# A helical minibinder against a bacterial PIN domain-containing protein

A tryptophan, set among nonpolar side chains on a target helix, marks the site on this bacterial PIN domain-containing protein. The binder has 64 residues and four helices. None of the designs has been made or assayed, so all structures and binding outcomes are computational predictions.

Target sequence: MRILLDTHIFLWFISGDTRLLSDLRDAIRDQENEVYLSSVSIWEAIVKYQLGKLPLPEHPESYLPKQRDLHQISSLALDESSVLQLAKLPLLHRDPFDRMLICQTLQNGLTIATVDVAIRAYSVSVI

Starting binder: SSRRRRLRLAEFFRQQFTDPESRKAFVLMLRAWFDQFGDEAFDFFGDLFDDRDDFDDFLRLIDQ

Co-folded model of the target and the binder:
């Protein structure tokens, strides 16, 4: 399975947060799965850290890529084709970061890992 | 201050996203997002941007 993590799933995973359900944690750890973190998610986390809304044990610009690599999660770069899909995405979900992740999921044929049931309204694979 | 936070974020962006195609895609994403949501977009960034001029200045900083 090729999994794109939403931002909160990644943050919960690297911190051992119990809000991350065991089935999803097991899927992220499964060596047969390809797990990705978008550069959009790193950007979102840094913005929230700068606003004082996301506590992290280290500065996010070094901490987040280090934690991604430590857990063998691959980087997914943002490309123009995914961004152009954003204008076509129905306004069923209003969080702009999640909407961009949905576009990347569709454009790259991925499965998005999230707890947000509203994302299921799109024709995307969700776990 | 919000200006100080914006400068730090722009510097981080330039250092971490050195690929020109990804950088252009981010700038395009942020412009498309602000065009789609208008003033509501400020709510998603908290008080990082006080107005559209702050946002436009930020885009110029990261688009270098």
């Amino acid at each position: 399975m090729r999994i794109l993590l939403d931002t909160h799933i990644f943050l919960w995973f690297i911190s051992g947060d119990t809000r991350l359900l065991s089935d999803l944690r097991d899927a992220i750890r499964d060596q047969e799965n390809e797990v990705y973190l978008s550069s959009v998610s790193i950007w979102e986390a840094i913005v929230k850290y700068q606003l004082g809304k996301l506590p992290l044990p280290e500065h996010p610009e070094s901490y987040l890529p280090k934690q991604r690599d430590l857990h063998q999660i691959s980087s997914l770069a943002l490309d123009e084709s995914s961004v152009l899909q954003l204008a076509k995405l129905p306004l069923l979900h209003r969080d702009p970061f999640d909407r961009m992740l949905i576009c990347q999921t569709l454009q790259n044929g991925l499965t998005i890992a999230t707890v947000d049931v509203a994302i299921r309204a799109y024709s995307v694979s969700v776990i | 201050s919000s200006r100080r936070r914006r400068l730090r974020l722009a510097e981080f962006f330039r250092q971490q996203f050195t690929d020109p195609e990804s950088r252009k895609a981010f700038v395009l994403m942020l412009r498309a997002w602000f065009d789609q949501f208008g003033d509501e977009a400020f709510d998603f960034f908290g008080d990082l941007f006080d107005d559209r001029d702050d946002f436009d200045d930020f885009l110029r900083l990261i688009d270098q």

Each round mutates the parent, the best binder so far, and is compared with it.

## Helix 1 and the loop after helix 3

Round 1 combines R5H and L9W in helix 1, where R5 grazes target Q50 and L51, and L9 rests on target W43, I46 and V47. Predicted binding is weaker, and both mutations are dropped. H5 makes no steady contact, while W9 keeps the leucine's partners and adds Q50. The indole may be too bulky here, although the pair cannot establish that.

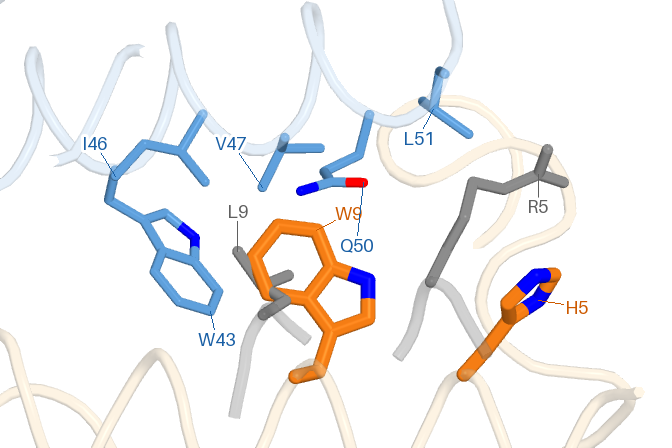
R5H and L9W near target W43, I46, V47, Q50 and L51, with old side chains gray, new ones orange and target residues blue. The close-ups each come from a single predicted structure, whose polar contacts are dashed; the text follows the consensus of the predictions, so the two can differ.

Round 2 replaces the same loosely engaged arginine with R5Y. The result is weaker predicted binding, so R5 stays. Y5 lies against target Q50, and binder F12 and F13 gain contacts, but L9 loses target V47. The ring may shift helix 1 into a less favorable position.

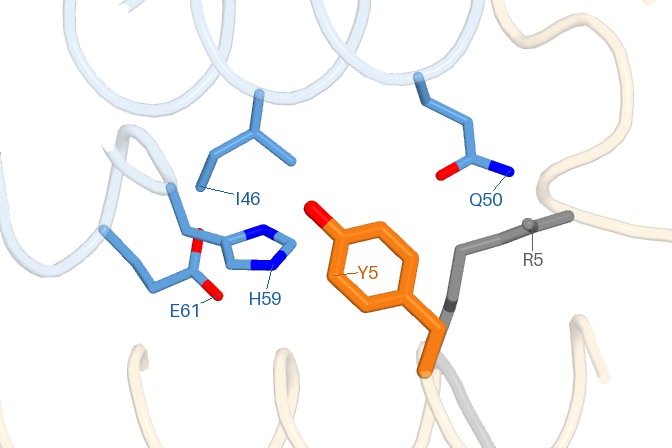
R5Y with target I46, Q50, H59 and E61, the old binder superimposed on the new pose.

Round 3 introduces D47E in the loop after helix 3, where the aspartate only brushes target L51. Predicted binding is essentially unchanged, and D47 is retained. Glutamate brushes L51 just as lightly, so its extra length appears to offer nothing.

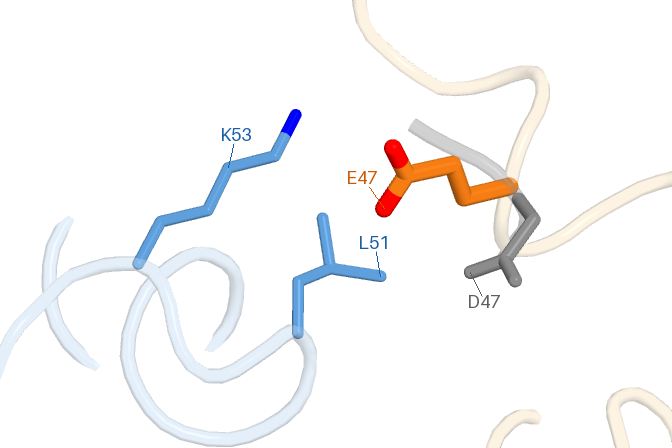
D47E beside target L51 and K53.

## The patch around target R94

In round 4, F37E alters a helix 2 phenylalanine that sits against target L91, R94 and R99. Predicted binding is much weaker, and the mutation is discarded. No reliable pose emerges. Although arginines might seem to invite an acid, their long aliphatic stems and flat ends can also support a ring, which is probably their role here.

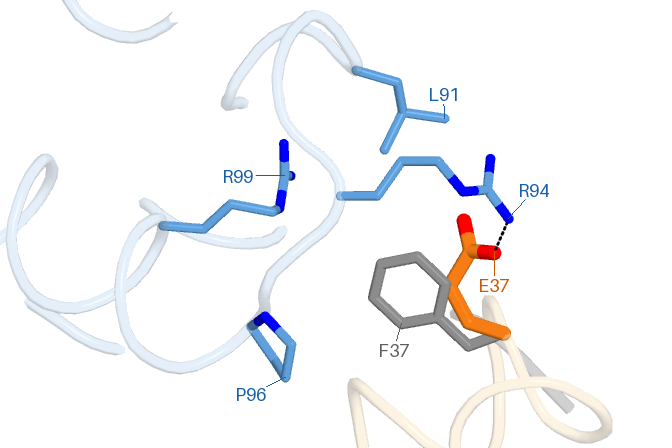
F37E with target L91, R94, P96 and R99.

Round 5 puts a positive charge in place of that ring with F37R. Binding is predicted to be weaker, so F37 remains. R37 only skims target L91, H93 and R94, suggesting that a flexible cation covers this arginine-lined patch poorly.

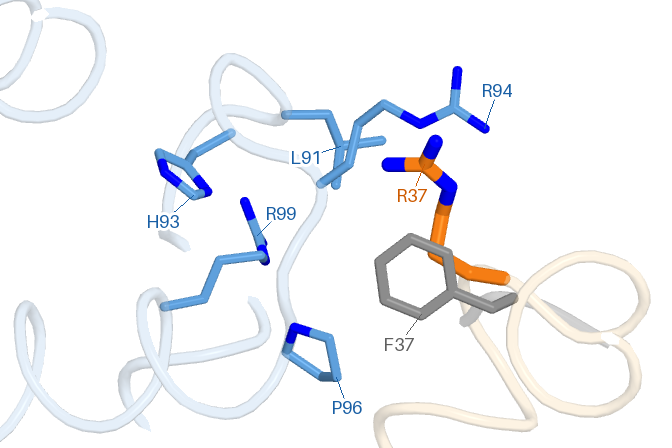
F37R among target L91, H93, R94, P96 and R99.

Round 6 removes the side chain from the same patch through F37G. Much weaker predicted binding rules the mutation out. The binder cannot be placed with confidence, plausibly because glycine both vacates the patch and destabilizes the helix.

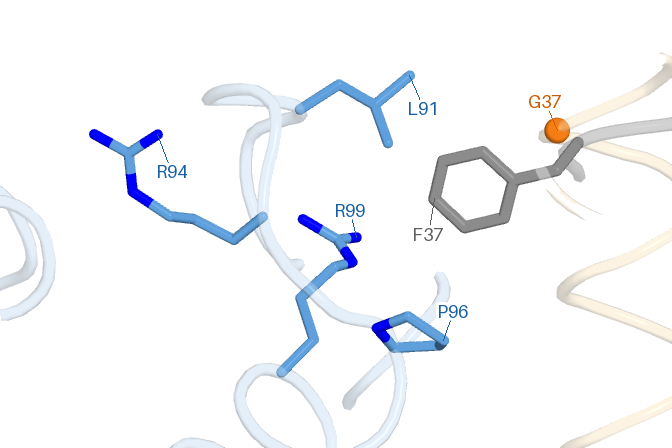
F37G facing target L91, R94, P96 and R99.

Round 7 tests E40D in helix 3, where the glutamate forms a salt bridge with target R94. Predicted binding holds level, and the parent keeps E40. Aspartate forms the same bridge, so either length of acid seems adequate.

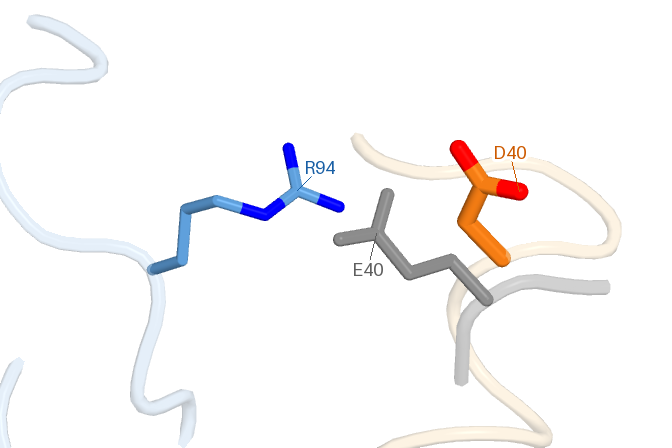
E40D next to target R94.

## The faces of helices 1 and 2

Round 8 pairs S22I with Q36A in helix 2. S22 lightly touches target A77 and L78, while Q36 lies at the fringe of target L86, L91 and R99. Predicted binding is far weaker, and neither is kept. The model finds no dependable pose. Both mutations remove polar groups, but such faint original contacts do not explain the loss or show which is responsible.

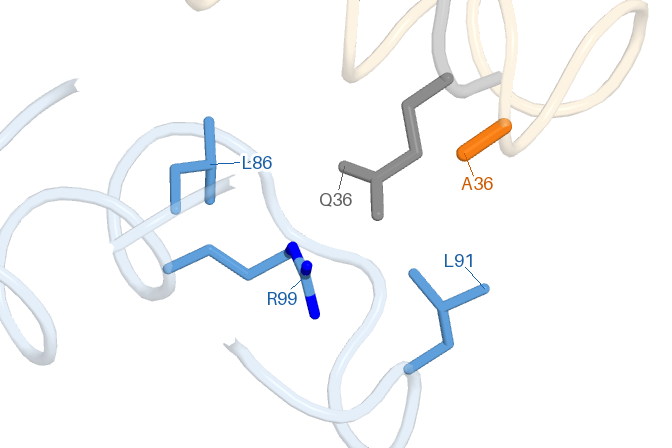
Q36A near target L86, L91 and R99.

Round 9 joins L9W, at the leucine covering target W43, I46 and V47, with A25G, at a helix 2 alanine that meets target L78 and D79. The pair makes predicted binding much weaker and is rejected. The pose becomes uncertain. Glycine may loosen helix 2 and compound any crowding by the tryptophan.

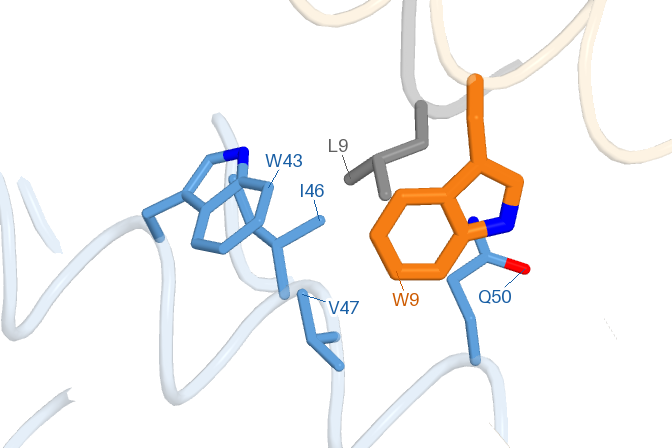
L9W with target W43, I46, V47 and Q50.

Round 10 brings together R5V and F26D. R5 is marginal to target Q50 and L51, whereas F26 in helix 2 nestles among target S39, V40, W43 and L78. Predicted binding is again much weaker, leaving the parent in place. No credible pose is obtained. Placing a charge in a largely nonpolar pocket is the likelier cause, though F26D is not tested alone.

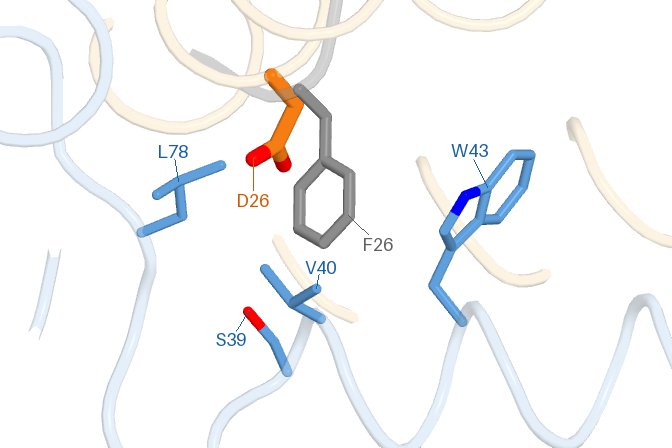
F26D amid target S39, V40, W43 and L78.

Round 11 applies R5H alone to the arginine that grazes target Q50 and L51. Predicted binding is about the same, and the mutation is not adopted. H5 stays in faint contact with Q50. This tolerance points to L9W as the likely liability in round 1.

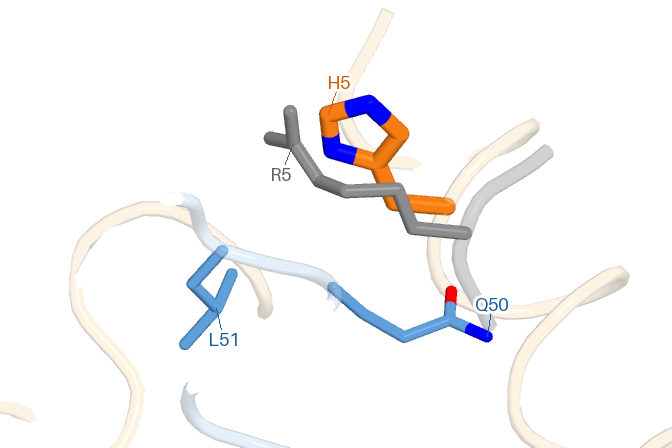
R5H beside target Q50 and L51.

Round 12 makes S22E at the serine just within reach of target A77 and L78. Predicted binding is much stronger, and this design becomes the parent. E22 lies along both residues and hydrogen-bonds to target S39 and the backbone of L78. The longer side chain apparently reaches polar partners that serine cannot, anchoring this end of helix 2.

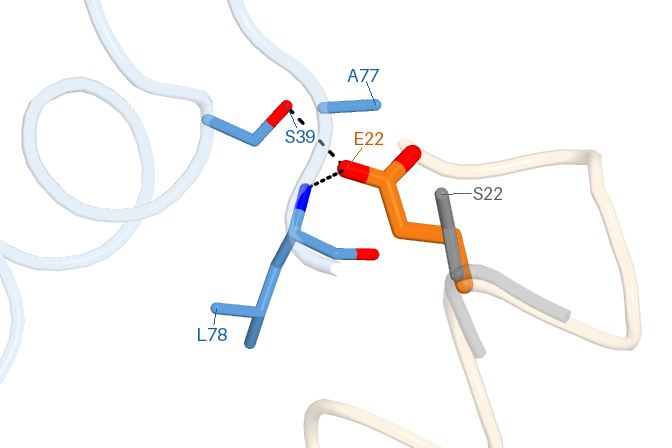
S22E with target S39, A77 and L78.

## Aromatic positions across the interface

Round 13 combines F13M, at a helix 1 ring touching target W43, with F37W, at the ring on target L91, R94 and R99. Binding is predicted to be weaker, and both phenylalanines stay. M13 still meets W43, but W37 retains only R94, and binder Q16 loses target I42. A larger ring may fit the patch poorly, though methionine could share the cost.

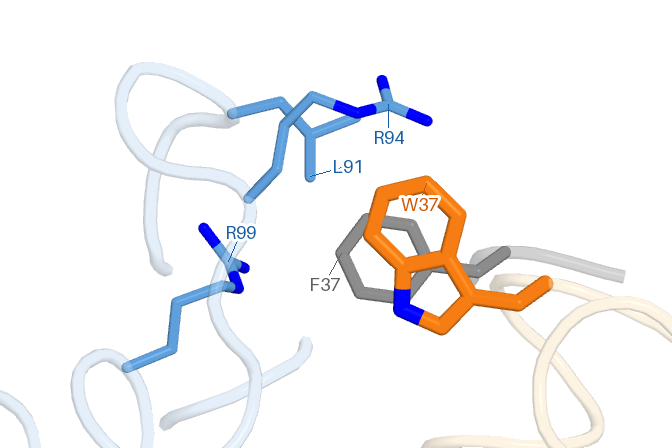
F37W near target L91, R94 and R99.

Round 14 introduces F17L and A25L. F17, in the loop after helix 1, contacts target S39, I42 and W43, and A25 abuts target L78 and D79. Predicted binding comes out far weaker, so neither is carried forward. L17 keeps only W43, L25 extends to target E80 and V83, helix 1 contacts rearrange, and E22 loses its hydrogen bond to S39. Leucine at position 25 may wedge helix 2 outward, but the loss of the ring could matter too.

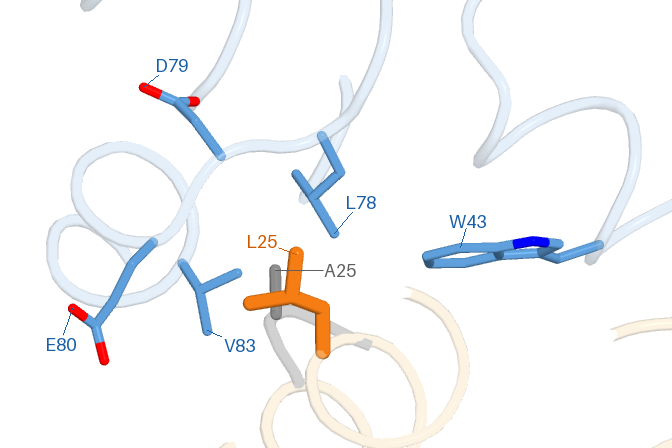
A25L with target W43, L78, D79, E80 and V83.

Round 15 couples F17N, at that same ring, with E22S, at the glutamate bonded to target S39 and L78. The pair gives much weaker predicted binding and is set aside. N17 has no lasting contact, and S22 merely brushes L78. Undoing round 12 probably accounts for much of this, so the cost of F17N itself is uncertain.

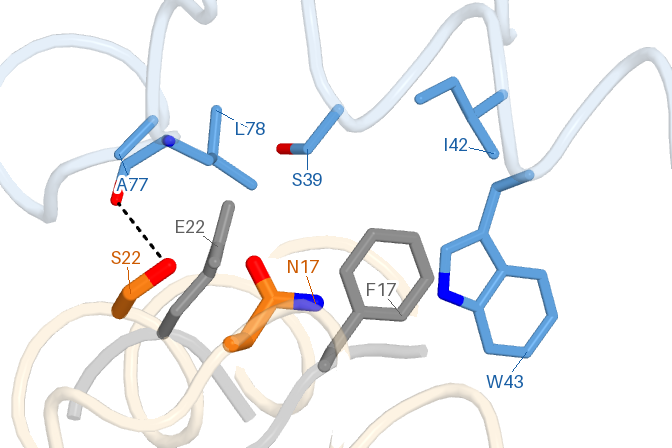
F17N and E22S with target S39, I42, W43, A77 and L78.

Round 16 pairs F12I in helix 1 with F44Y in helix 3. F12 contacts target I46 and E61, and F44 rests on target P96. Predicted binding is stronger, and both mutations enter the parent. I12 preserves the earlier contacts, while Y44 spreads across target D95, P96 and F97. A ring with a polar tip may suit this partly polar loop, but the gain cannot be assigned to either mutation alone.

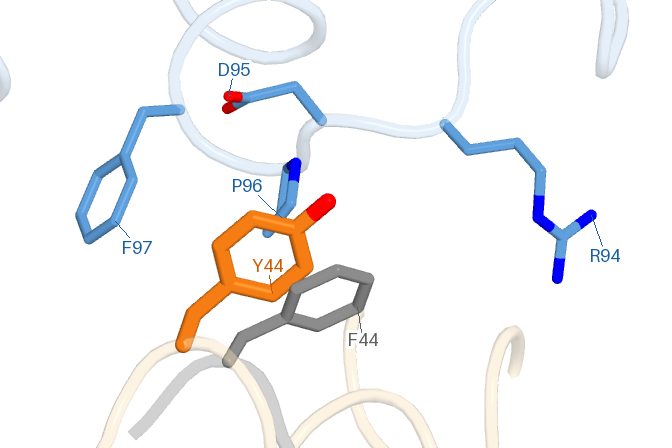
F44Y against target R94, D95, P96 and F97.

## Helix 2 opposite target L86

Round 17 tests A32I at an alanine that only just meets target L86. There is no appreciable change in predicted binding, and A32 is kept. I32 reaches target V83, L86 and A87, while binder L28 loses target E80, so the gain and loss may cancel.

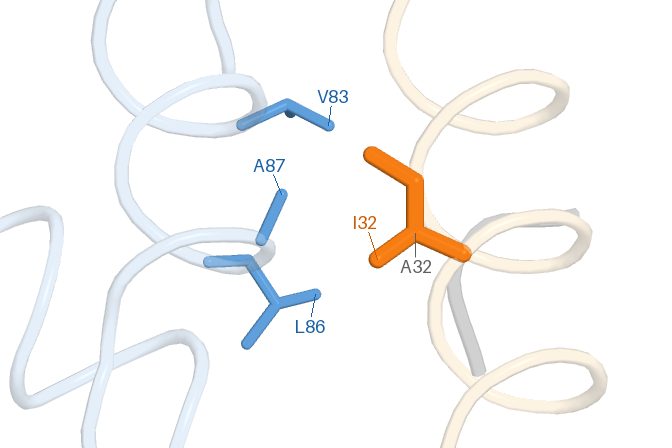
A32I beside target V83, L86 and A87.

Round 18 replaces the same alanine with A32E. Predicted binding matches the parent's, which is retained. E32 lies against target L86 and A87. Tolerance of both a hydrophobe and an acid suggests a partly exposed position that contributes little.

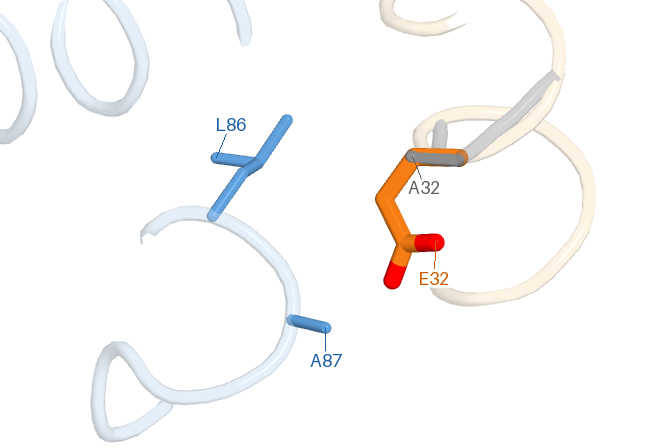
A32E beside target L86 and A87.

## The assembled interface

The best design, from round 16, carries F12I, S22E and F44Y. Its interface is modelled with confidence, and its predicted binding is much stronger than that of the starting binder.

Final binder: SSRRRRLRLAEIFRQQFTDPEERKAFVLMLRAWFDQFGDEAFDYFGDLFDDRDDFDDFLRLIDQ

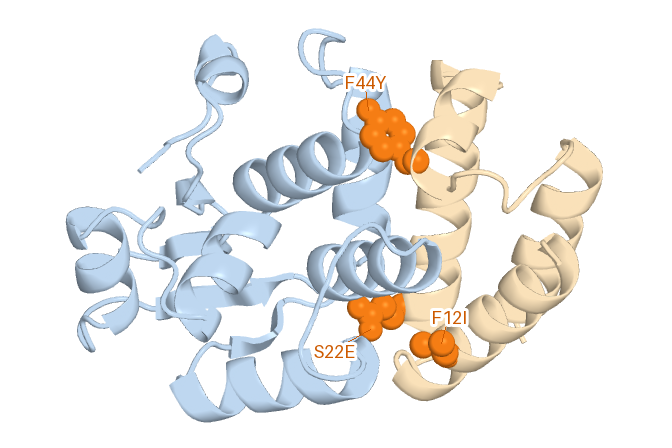
The whole final complex, with the target pale blue, the binder pale orange and side chains that differ from the start as orange spheres.

The predictions favor a nonpolar core around target W43, supplied by binder L9, F13, F17, F26 and F58, with M29 against target V40, L78, V83 and M100. Binder W33 and F37 extend it to the patch around target P96 and R94, where phenylalanine fares best of the residues tried at position 37. The clearest gain comes from glutamate at position 22, hydrogen-bonded to target S39 and the L78 backbone. I12 and Y44 are favored as a pair, and either acid at position 40 bridges to target R94.

The predictions disfavor charge or glycine at binder position 37, tyrosine at 5 and probably tryptophan at 9. Combined mutations also caution against replacing F17, F26 or the small A25. Positions 32 and 47 accept the substitutions tried, but added contact alone, as at position 32, does not ensure stronger predicted binding.